A nanobody against a HEAT repeat domain-containing protein

The site on this HEAT repeat domain-containing protein from Pseudomonadota posed a mixed chemical problem. Its largely helical surface placed nonpolar side chains close to glutamates, arginines and a lysine, so a binder had to cover greasy patches without stranding the charges beside them. All structures and binding outcomes here were estimated by computation, and none was measured.

Target sequence: MSTLGEILDQLHDRAQVYQILAESGDLVLMSRLDQIAVETEADVREIALGAVRAFTASADAEAWVRLIGRIQDSQSPAGACLGEMITWSMKQ

Starting nanobody sequence: QVQLVESGGGLVQAGGSLRLSCAASGSTGFFYLMGWYRQAPGKQRELVATISDSGSTKYADSVKGRFTISRDNAKNTVYLQMNSLKPEDTAVYYCRHTAVSLPGVSTYWGQGTQVTVSS

Modelled complex:
């Protein structure tokens, strides 16, 4: 099972971000990240890291419990973690 | 609503220096890419430099080594230090702020500040 620290280490290049999300099967989120990267002229890694930072700085206990539950229930823990953090951050 | 306040422009002799500032207020969402663009008379607006909220930078080739972008996250302010200025750098310089939130990407522009470099 990947920890948050291990997931952050994996975000060192763009292919890792897409591979992590692809393993989770979240093709809608991958497509959305591509669009955001085009619109911002930014690397998808920076967008993903921004979402992770926003989650870790501001998420409440309910959000953390939901994240942990998704990780524990997933065959792709890194993908579930990253996907949930990005989704949460977009809703804020 | 995000509001951007630019300052620091003016008239300078070739070889001189200027420092532009852009203070942002009212930011919402996550991931904040800030940067500077410029537009010379009769030309399209072009990228000069960007900086992410993590400090990653990108520069146009024409300004590398002469311009430095920096950021003070506590003040939500970005700076552009422009050294070794050339007449070709004469333009209106615009601050750009980009943030990601629902329903999507929001982009904001400053009013522009004139930089004039005389021979």
């Amino acid at each position: 099972m990947s920890t948050l620290g291990e997931i952050l280490d994996q975000l060192h290049d763009r292919a890792q971000v897409y591979q992590i999300l692809a393993e989770s099967g979240d093709l809608v989120l991958m497509s959305r990240l591509d669009q955001i990267a085009v619109e911002t002229e930014a690397d998808v890694r920076e967008i993903a890291l921004g979402a992770v930072r926003a989650f870790t700085a501001s998420a409440d206990a309910e959000a953390w419990v939901r994240l942990i539950g998704r990780i524990q229930d997933s065959q792709s823990p890194a993908g579930a973690c990253l996907g949930e953090m990005i989704t949460w951050s977009m809703k804020q | 609503q995000v509001q951007l306040v630019e300052s620091g422009g003016g008239l300078v002799q070739a070889g001189g220096s200027l420092r532009l500032s852009c203070a942002a207020s009212g930011s919402t969402g996550f991931f904040y890419l800030m940067g500077w663009y410029r537009q010379a008379p009769g030309k399209q607006r072009e990228l000069v430099a960007t900086i992410s909220d993590s400090g990653s930078t990108k520069y146009a080739d024409s300004v590398k080594g002469r311009f430095t972008i920096s950021r003070d996250n506590a003040k939500n302010t970005v700076y552009l230090q422009m050294n070794s200025l050339k007449p070709e750098d004469t333009a209106v310089y615009y601050c750009r702020h980009t943030a990601v939130s629902l329903p999507g990407v929001s982009t904001y522009w400053g009013q522009g500040t004139q930089v004039t470099v005389s021979s």

Residues are numbered sequentially along each chain, not by an antibody scheme. In the starting model, the binder's CDR1 phenylalanines lay around target Ile47, its CDR2 met target Glu46 and Arg53, and its CDR3 reached target residues 36 to 41, Met90 and Lys91. Every edit was made in the binder, on the running best, which began as the starting design.

Mutant 1. Changing phenylalanine 30 to serine and leucine 33 to serine, both in CDR1, decreased predicted affinity. Phe30 had covered target Ile47, Gly50, Ala51, Ser89 and Met90, while Leu33 only grazed target Thr40 and Ala42. The mutant could not be placed reliably. Small polar serines probably left nonpolar surface uncovered, though their effects were not separated.

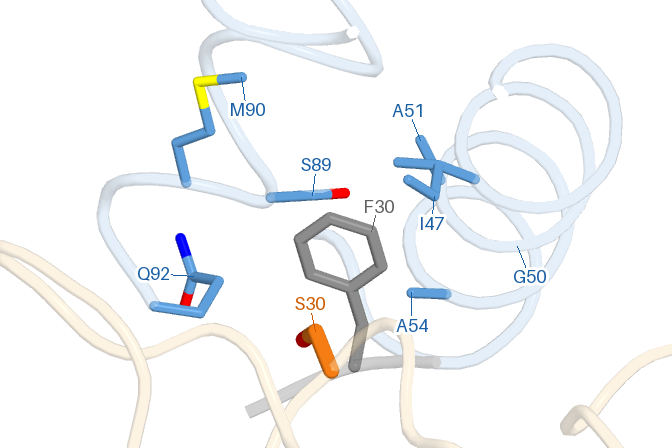
Phenylalanine 30 to serine near target Ile47, Ala51 and Met90, with the old side chain gray, the new one orange and target residues blue. Each close-up shows one of several predicted models, with close polar atoms joined by dashes; the discussion ignores those that don't recur across predictions.

Mutant 2. With phenylalanine 30 to leucine alone, computed binding went down. No dependable pose replaced the Phe30 contacts. Leucine is also hydrophobic, so the patch around target Gly50 and Ala51 seemed to need more, perhaps a broad, flat ring.

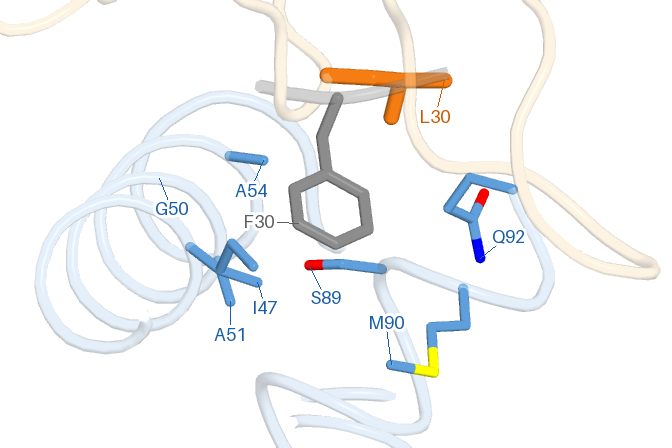
Phenylalanine 30 to leucine, with target Ile47, Gly50, Ala51 and Met90.

Mutant 3. Aspartate 53 to glycine, in CDR2, left predicted affinity about the same and was not kept. The salt bridge to target Arg53 gave way to a hydrogen bond from the glycine backbone, and the pose shifted. Binder Phe31 left target Ala42, Glu46 and Ile47, binder Tyr32 took over at Ala42 and Glu46, and binder Gly29 formed a backbone hydrogen bond with target Gln92. These gains may have offset the losses.

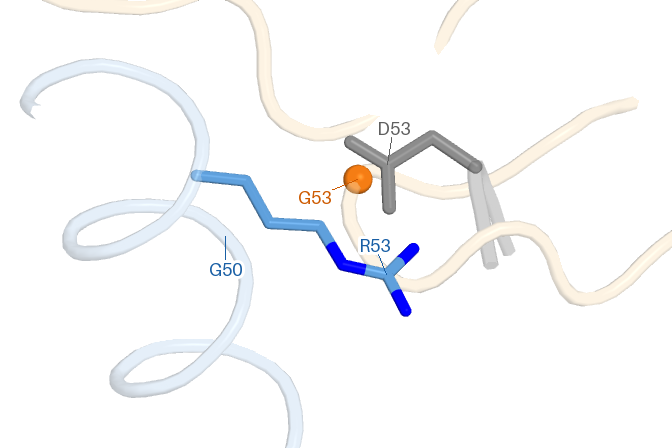
Aspartate 53 to glycine, with target Gly50 and Arg53.

Mutant 4. The pairing of serine 52 to arginine in CDR2 with valine 100 to threonine in CDR3 scored below the running best. Ser52 had hydrogen-bonded to target Glu46 and Val100 had rested on target Ile36, but the mutant's placement was uncertain. Arginine might have been too long for this spot despite its complementary charge, or threonine too polar.

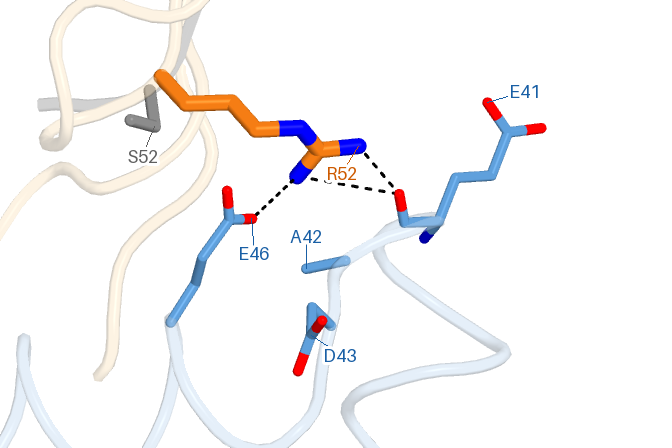
Serine 52 to arginine, with target Glu41, Asp43 and Glu46.

Mutant 5. Predicted affinity decreased with phenylalanine 30 to proline and phenylalanine 31 to tryptophan. The original rings had flanked target Ile47, with Phe31 also touching target Ala42 and Glu46. No trustworthy pose emerged. Proline removes a ring's reach and constrains the backbone, which could explain the result whatever tryptophan contributed.

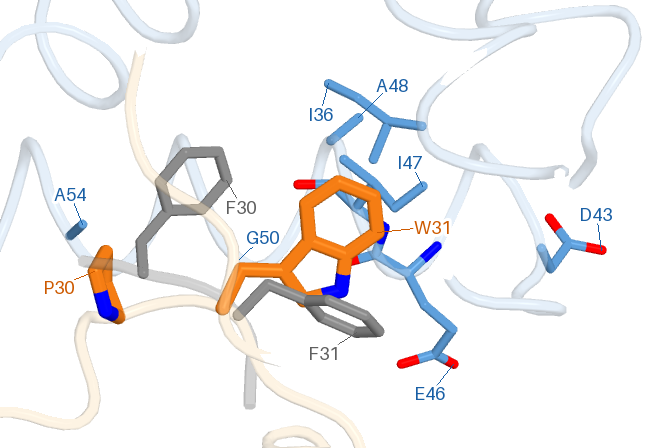
Phenylalanine 30 to proline and phenylalanine 31 to tryptophan, laid onto the earlier pose near target Glu46, Ile47 and Gly50.

Mutant 6. Phenylalanine 30 to methionine, with phenylalanine 31 to threonine, lowered computed binding. Both aromatic rings around target Ile47 were gone, and the model did not settle on an interface. Flexible methionine and short threonine presumably covered that surface less well.

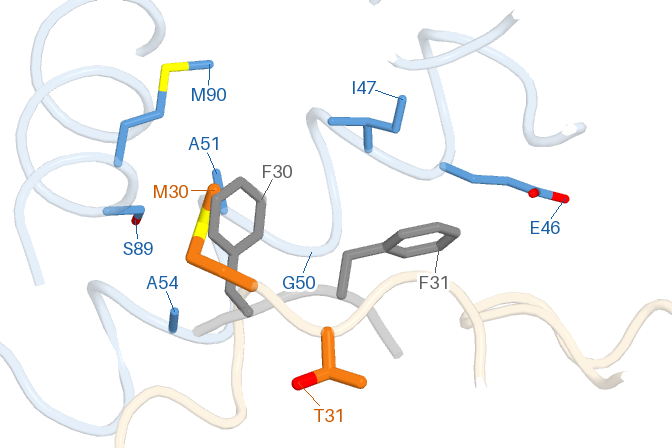
Phenylalanine 30 to methionine and phenylalanine 31 to threonine, with target Glu46, Ile47 and Met90.

Mutant 7. Threonine 98 to alanine and leucine 102 to arginine, both in CDR3, greatly increased predicted affinity and became part of the running best. Ala98 kept threonine's contact with target Thr40. Leu102 had lain against target Met90 and Lys91, with a backbone hydrogen bond to Met90, whereas Arg102 lay along Lys91 and Gln92. Binder Leu33 also closed on target Ala42, and binder Arg96 gained a hydrogen bond to the target's Thr40 backbone. The smaller alanine may have let the binder sit closer, but neither edit was tested alone.

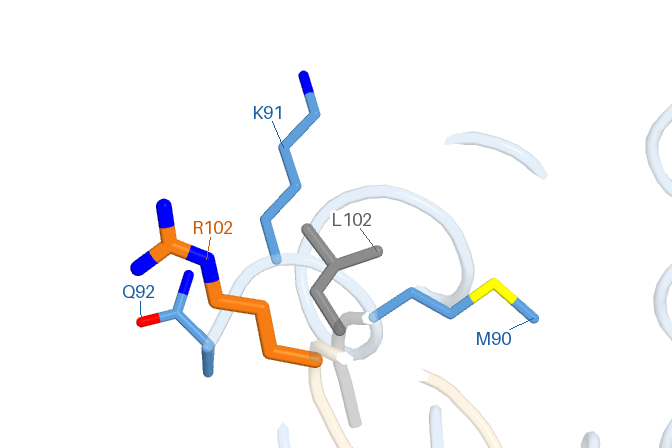
Leucine 102 to arginine, with target Met90, Lys91 and Gln92.

Mutant 8. After phenylalanine 31 to histidine and serine 54 to histidine, computed binding went down sharply. Phe31 had leaned on target Ala42, Glu46 and Ile47, and Ser54 in CDR2 had hydrogen-bonded to Glu46. The new arrangement was unresolved. Histidine is more polar than the first and bulkier than the second, so either edit could have been responsible.

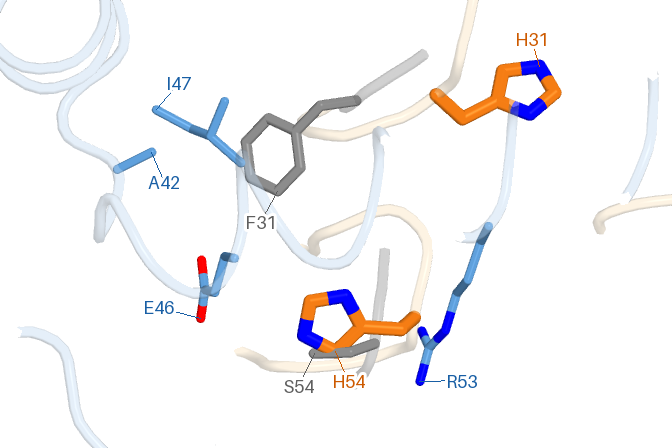
Phenylalanine 31 to histidine and serine 54 to histidine, with target Ala42, Glu46, Ile47 and Arg53.

Mutant 9. Threonine 107 to isoleucine, in CDR3, scored above the running best and was carried forward. Thr107 had made no lasting target contact, and Ile107 merely brushed target Glu39. The salt bridge from binder Arg96 to target Glu41, seen in the starting design, reappeared. Isoleucine may have steadied the loop, since its own contact explained little.

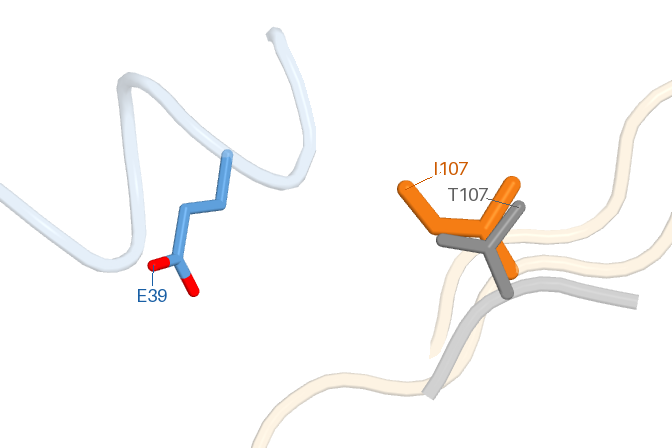
Threonine 107 to isoleucine, with target Glu39.

Mutant 10. Phenylalanine 30 to glycine, combined with serine 54 to asparagine, brought a large decrease in predicted affinity. Glycine offered no side chain for the patch between target Ile47 and Met90, and asparagine replaced a hydrogen-bond partner of target Glu46. No reliable complex was modelled. The missing ring was a likely cause, given mutant 2.

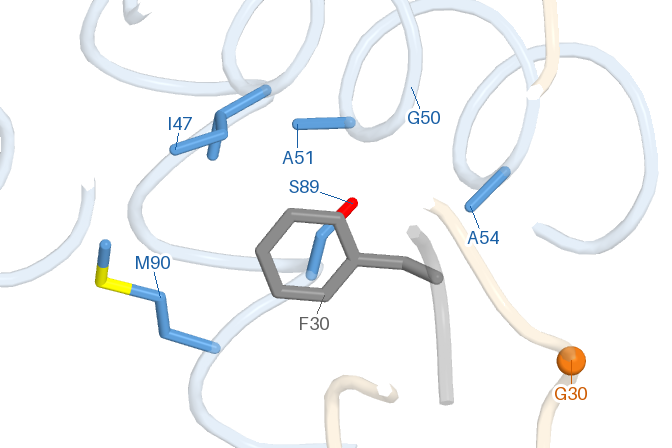
Phenylalanine 30 to glycine, laid onto the earlier pose near target Ile47, Gly50, Ala51 and Met90.

Mutant 11. With phenylalanine 30 to arginine and leucine 33 to valine, the design scored far below the running best. Arg30 abandoned the nonpolar patch for target Gln92. Binder Phe31 moved onto target Gly50, Ala51 and Ser89, giving up Ala42, Glu46 and Ile47, while the shorter Val33 only skimmed target Thr40 and Ala42. The move suggested that the patch preferred a ring to a charge, and that filling it this way exposed the neighboring surface.

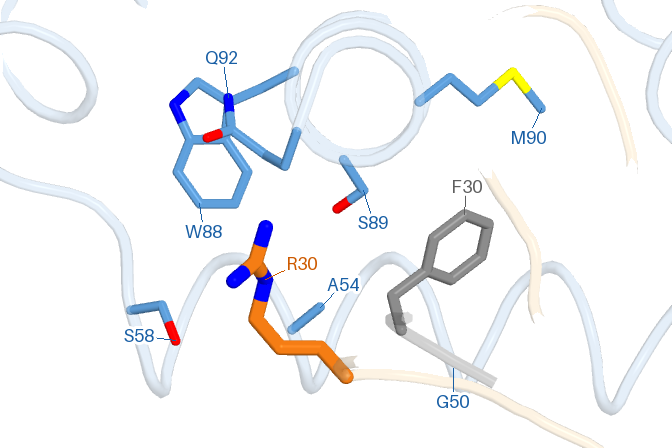
Phenylalanine 30 to arginine, with target Gly50, Ser89, Met90 and Gln92.

Mutant 12. Computed binding held roughly level with valine 100 to threonine and serine 101 to glutamate, so these CDR3 edits were dropped. Thr100, similar in shape to valine, stayed on target Ile36. Glu101 lost serine's faint touch on target Met90, and binder Ser56 lost its hydrogen bond to target Glu46. Threonine's tolerance here pointed to Arg52 as the likelier problem in mutant 4.

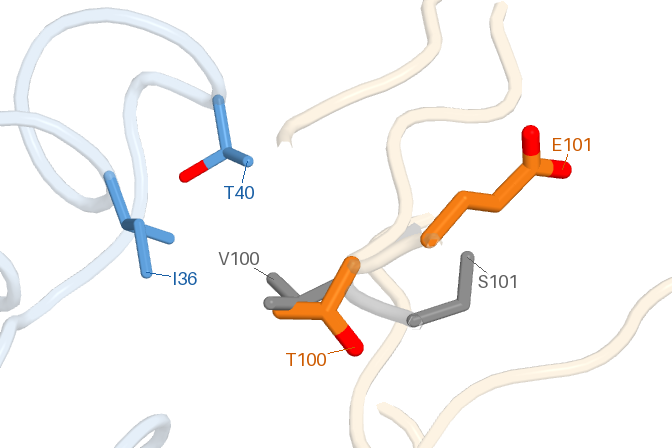
Valine 100 to threonine and serine 101 to glutamate, with target Ile36 and Thr40.

Mutant 13. Arginine 102 to phenylalanine made little difference to predicted affinity, and arginine was retained. The ring kept contact with target Lys91 and exchanged Gln92 for Met90. A positive charge therefore seemed unnecessary at this position.

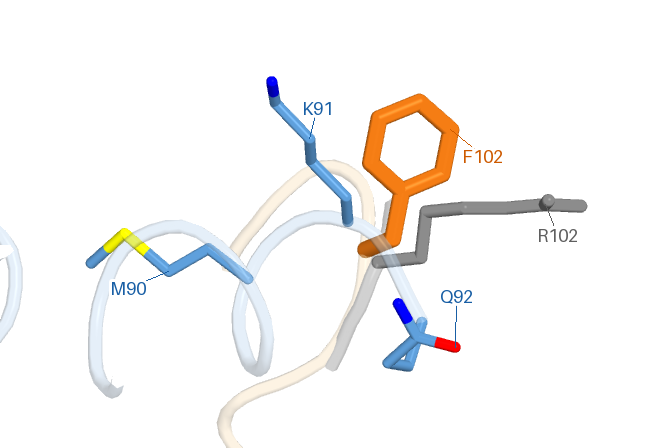
Arginine 102 to phenylalanine, with target Met90, Lys91 and Gln92.

Mutant 14. Serine 54 to isoleucine and serine 56 to isoleucine, both in CDR2, sent computed binding down. The serines had hydrogen-bonded to target Glu46, and Ser56 also to target Arg14. Ile54 instead touched target Leu49 and Arg53, and Ile56 pressed against Glu46. The added packing apparently did not repay the cost of covering a carboxylate while removing its partners.

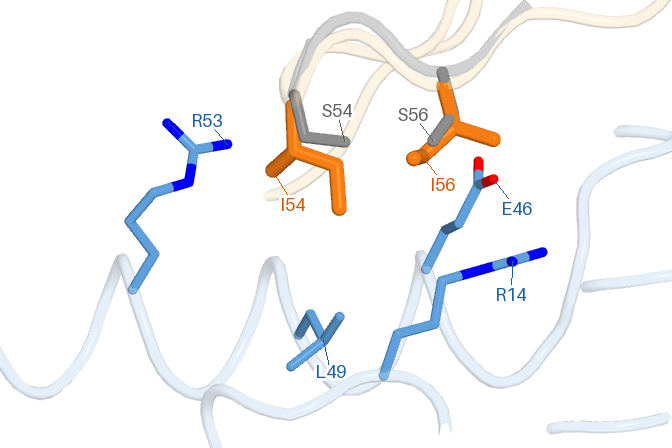
Serine 54 to isoleucine and serine 56 to isoleucine, with target Arg14, Glu46, Leu49 and Arg53.

Mutant 15. Predicted affinity increased with phenylalanine 30 to tryptophan and serine 52 to threonine, and both were kept. Trp30 preserved the contacts with target Ile47, Gly50, Ala51, Ser89 and Met90 and added a hydrogen bond to the Ser89 backbone, which its ring NH can donate. Thr52 rested against target Glu46 in place of serine's hydrogen bond, and binder Arg102 stopped packing against target Gln92. Tryptophan was a plausible source of the gain, but was not isolated.

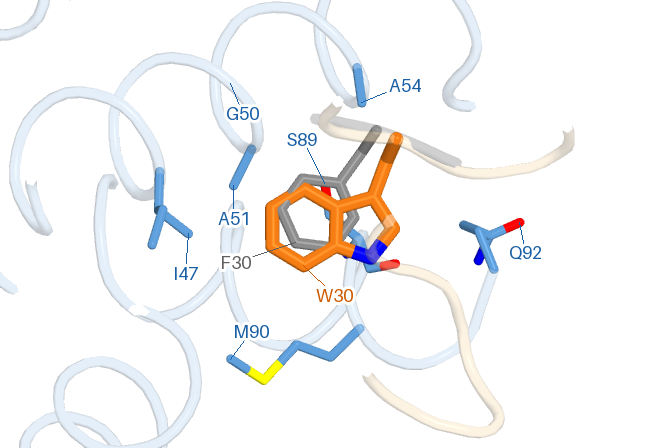
Phenylalanine 30 to tryptophan, with target Ile47, Gly50, Ala51, Ser89 and Met90.

Mutant 16. Phenylalanine 31 to valine, together with serine 101 to asparagine, cut computed binding steeply. Phe31 had spanned target Ala42, Glu46 and Ile47, while Ser101 was only marginally near target Met90 and Gln92. The mutant found no convincing pose. Losing the ring was the likelier cause, since position 101 had accepted glutamate in mutant 12.

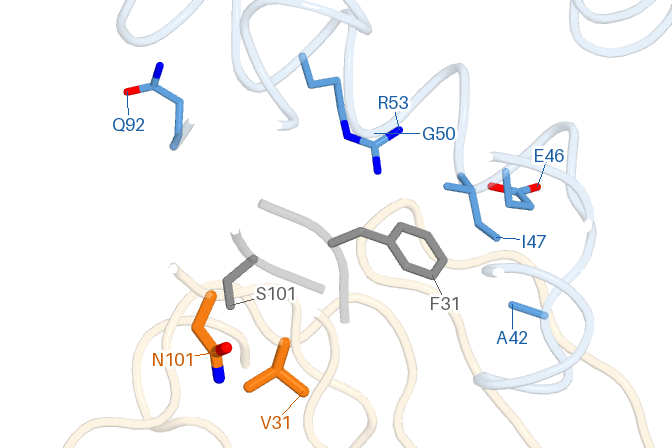
Phenylalanine 31 to valine and serine 101 to asparagine, laid onto the earlier pose near target Ala42, Glu46, Ile47 and Gln92.

The best design overall was mutant 15, carrying Trp30, Thr52, Ala98, Arg102 and Ile107. It had a confidently modelled interface and scored far above the start.

Final nanobody sequence: QVQLVESGGGLVQAGGSLRLSCAASGSTGWFYLMGWYRQAPGKQRELVATITDSGSTKYADSVKGRFTISRDNAKNTVYLQMNSLKPEDTAVYYCRHAAVSRPGVSIYWGQGTQVTVSS

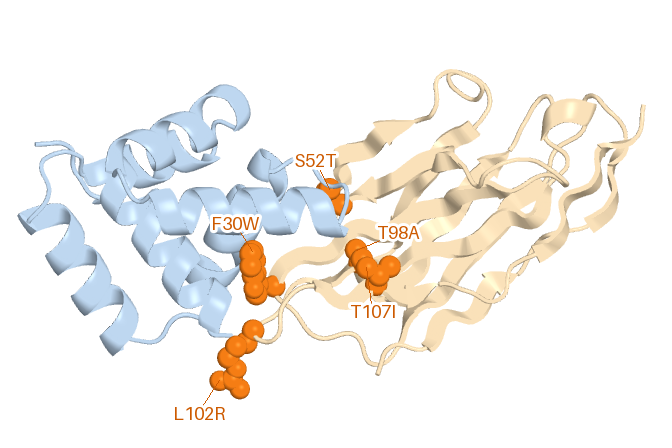
The final complex, with the target pale blue, the binder pale orange and side chains that differ from the start as orange spheres.

The predictions favored a large aromatic side chain at binder position 30, covering the target patch from Ile47 to Met90, with tryptophan also able to reach the Ser89 backbone. They favored phenylalanine beside it at 31, although replacements there always came with another edit. Near target Glu46, they favored small hydroxyl-bearing residues at binder 52, 54 and 56.

Binder Tyr37 and Arg96 supplied polar partners for target Glu41, with Arg96 also holding the target backbone at Glu39 and Thr40. Compact side chains at binder 98, 100 and 105 covered target Ile36 and Thr40, and isoleucine was preferred to threonine at 107. Binder 102 accepted arginine or phenylalanine, and the Asp53 salt bridge appeared replaceable. The predictions argued against nonaromatic residues at 30, smaller or more polar ones at 31, and bulky CDR2 side chains crowding target Glu46.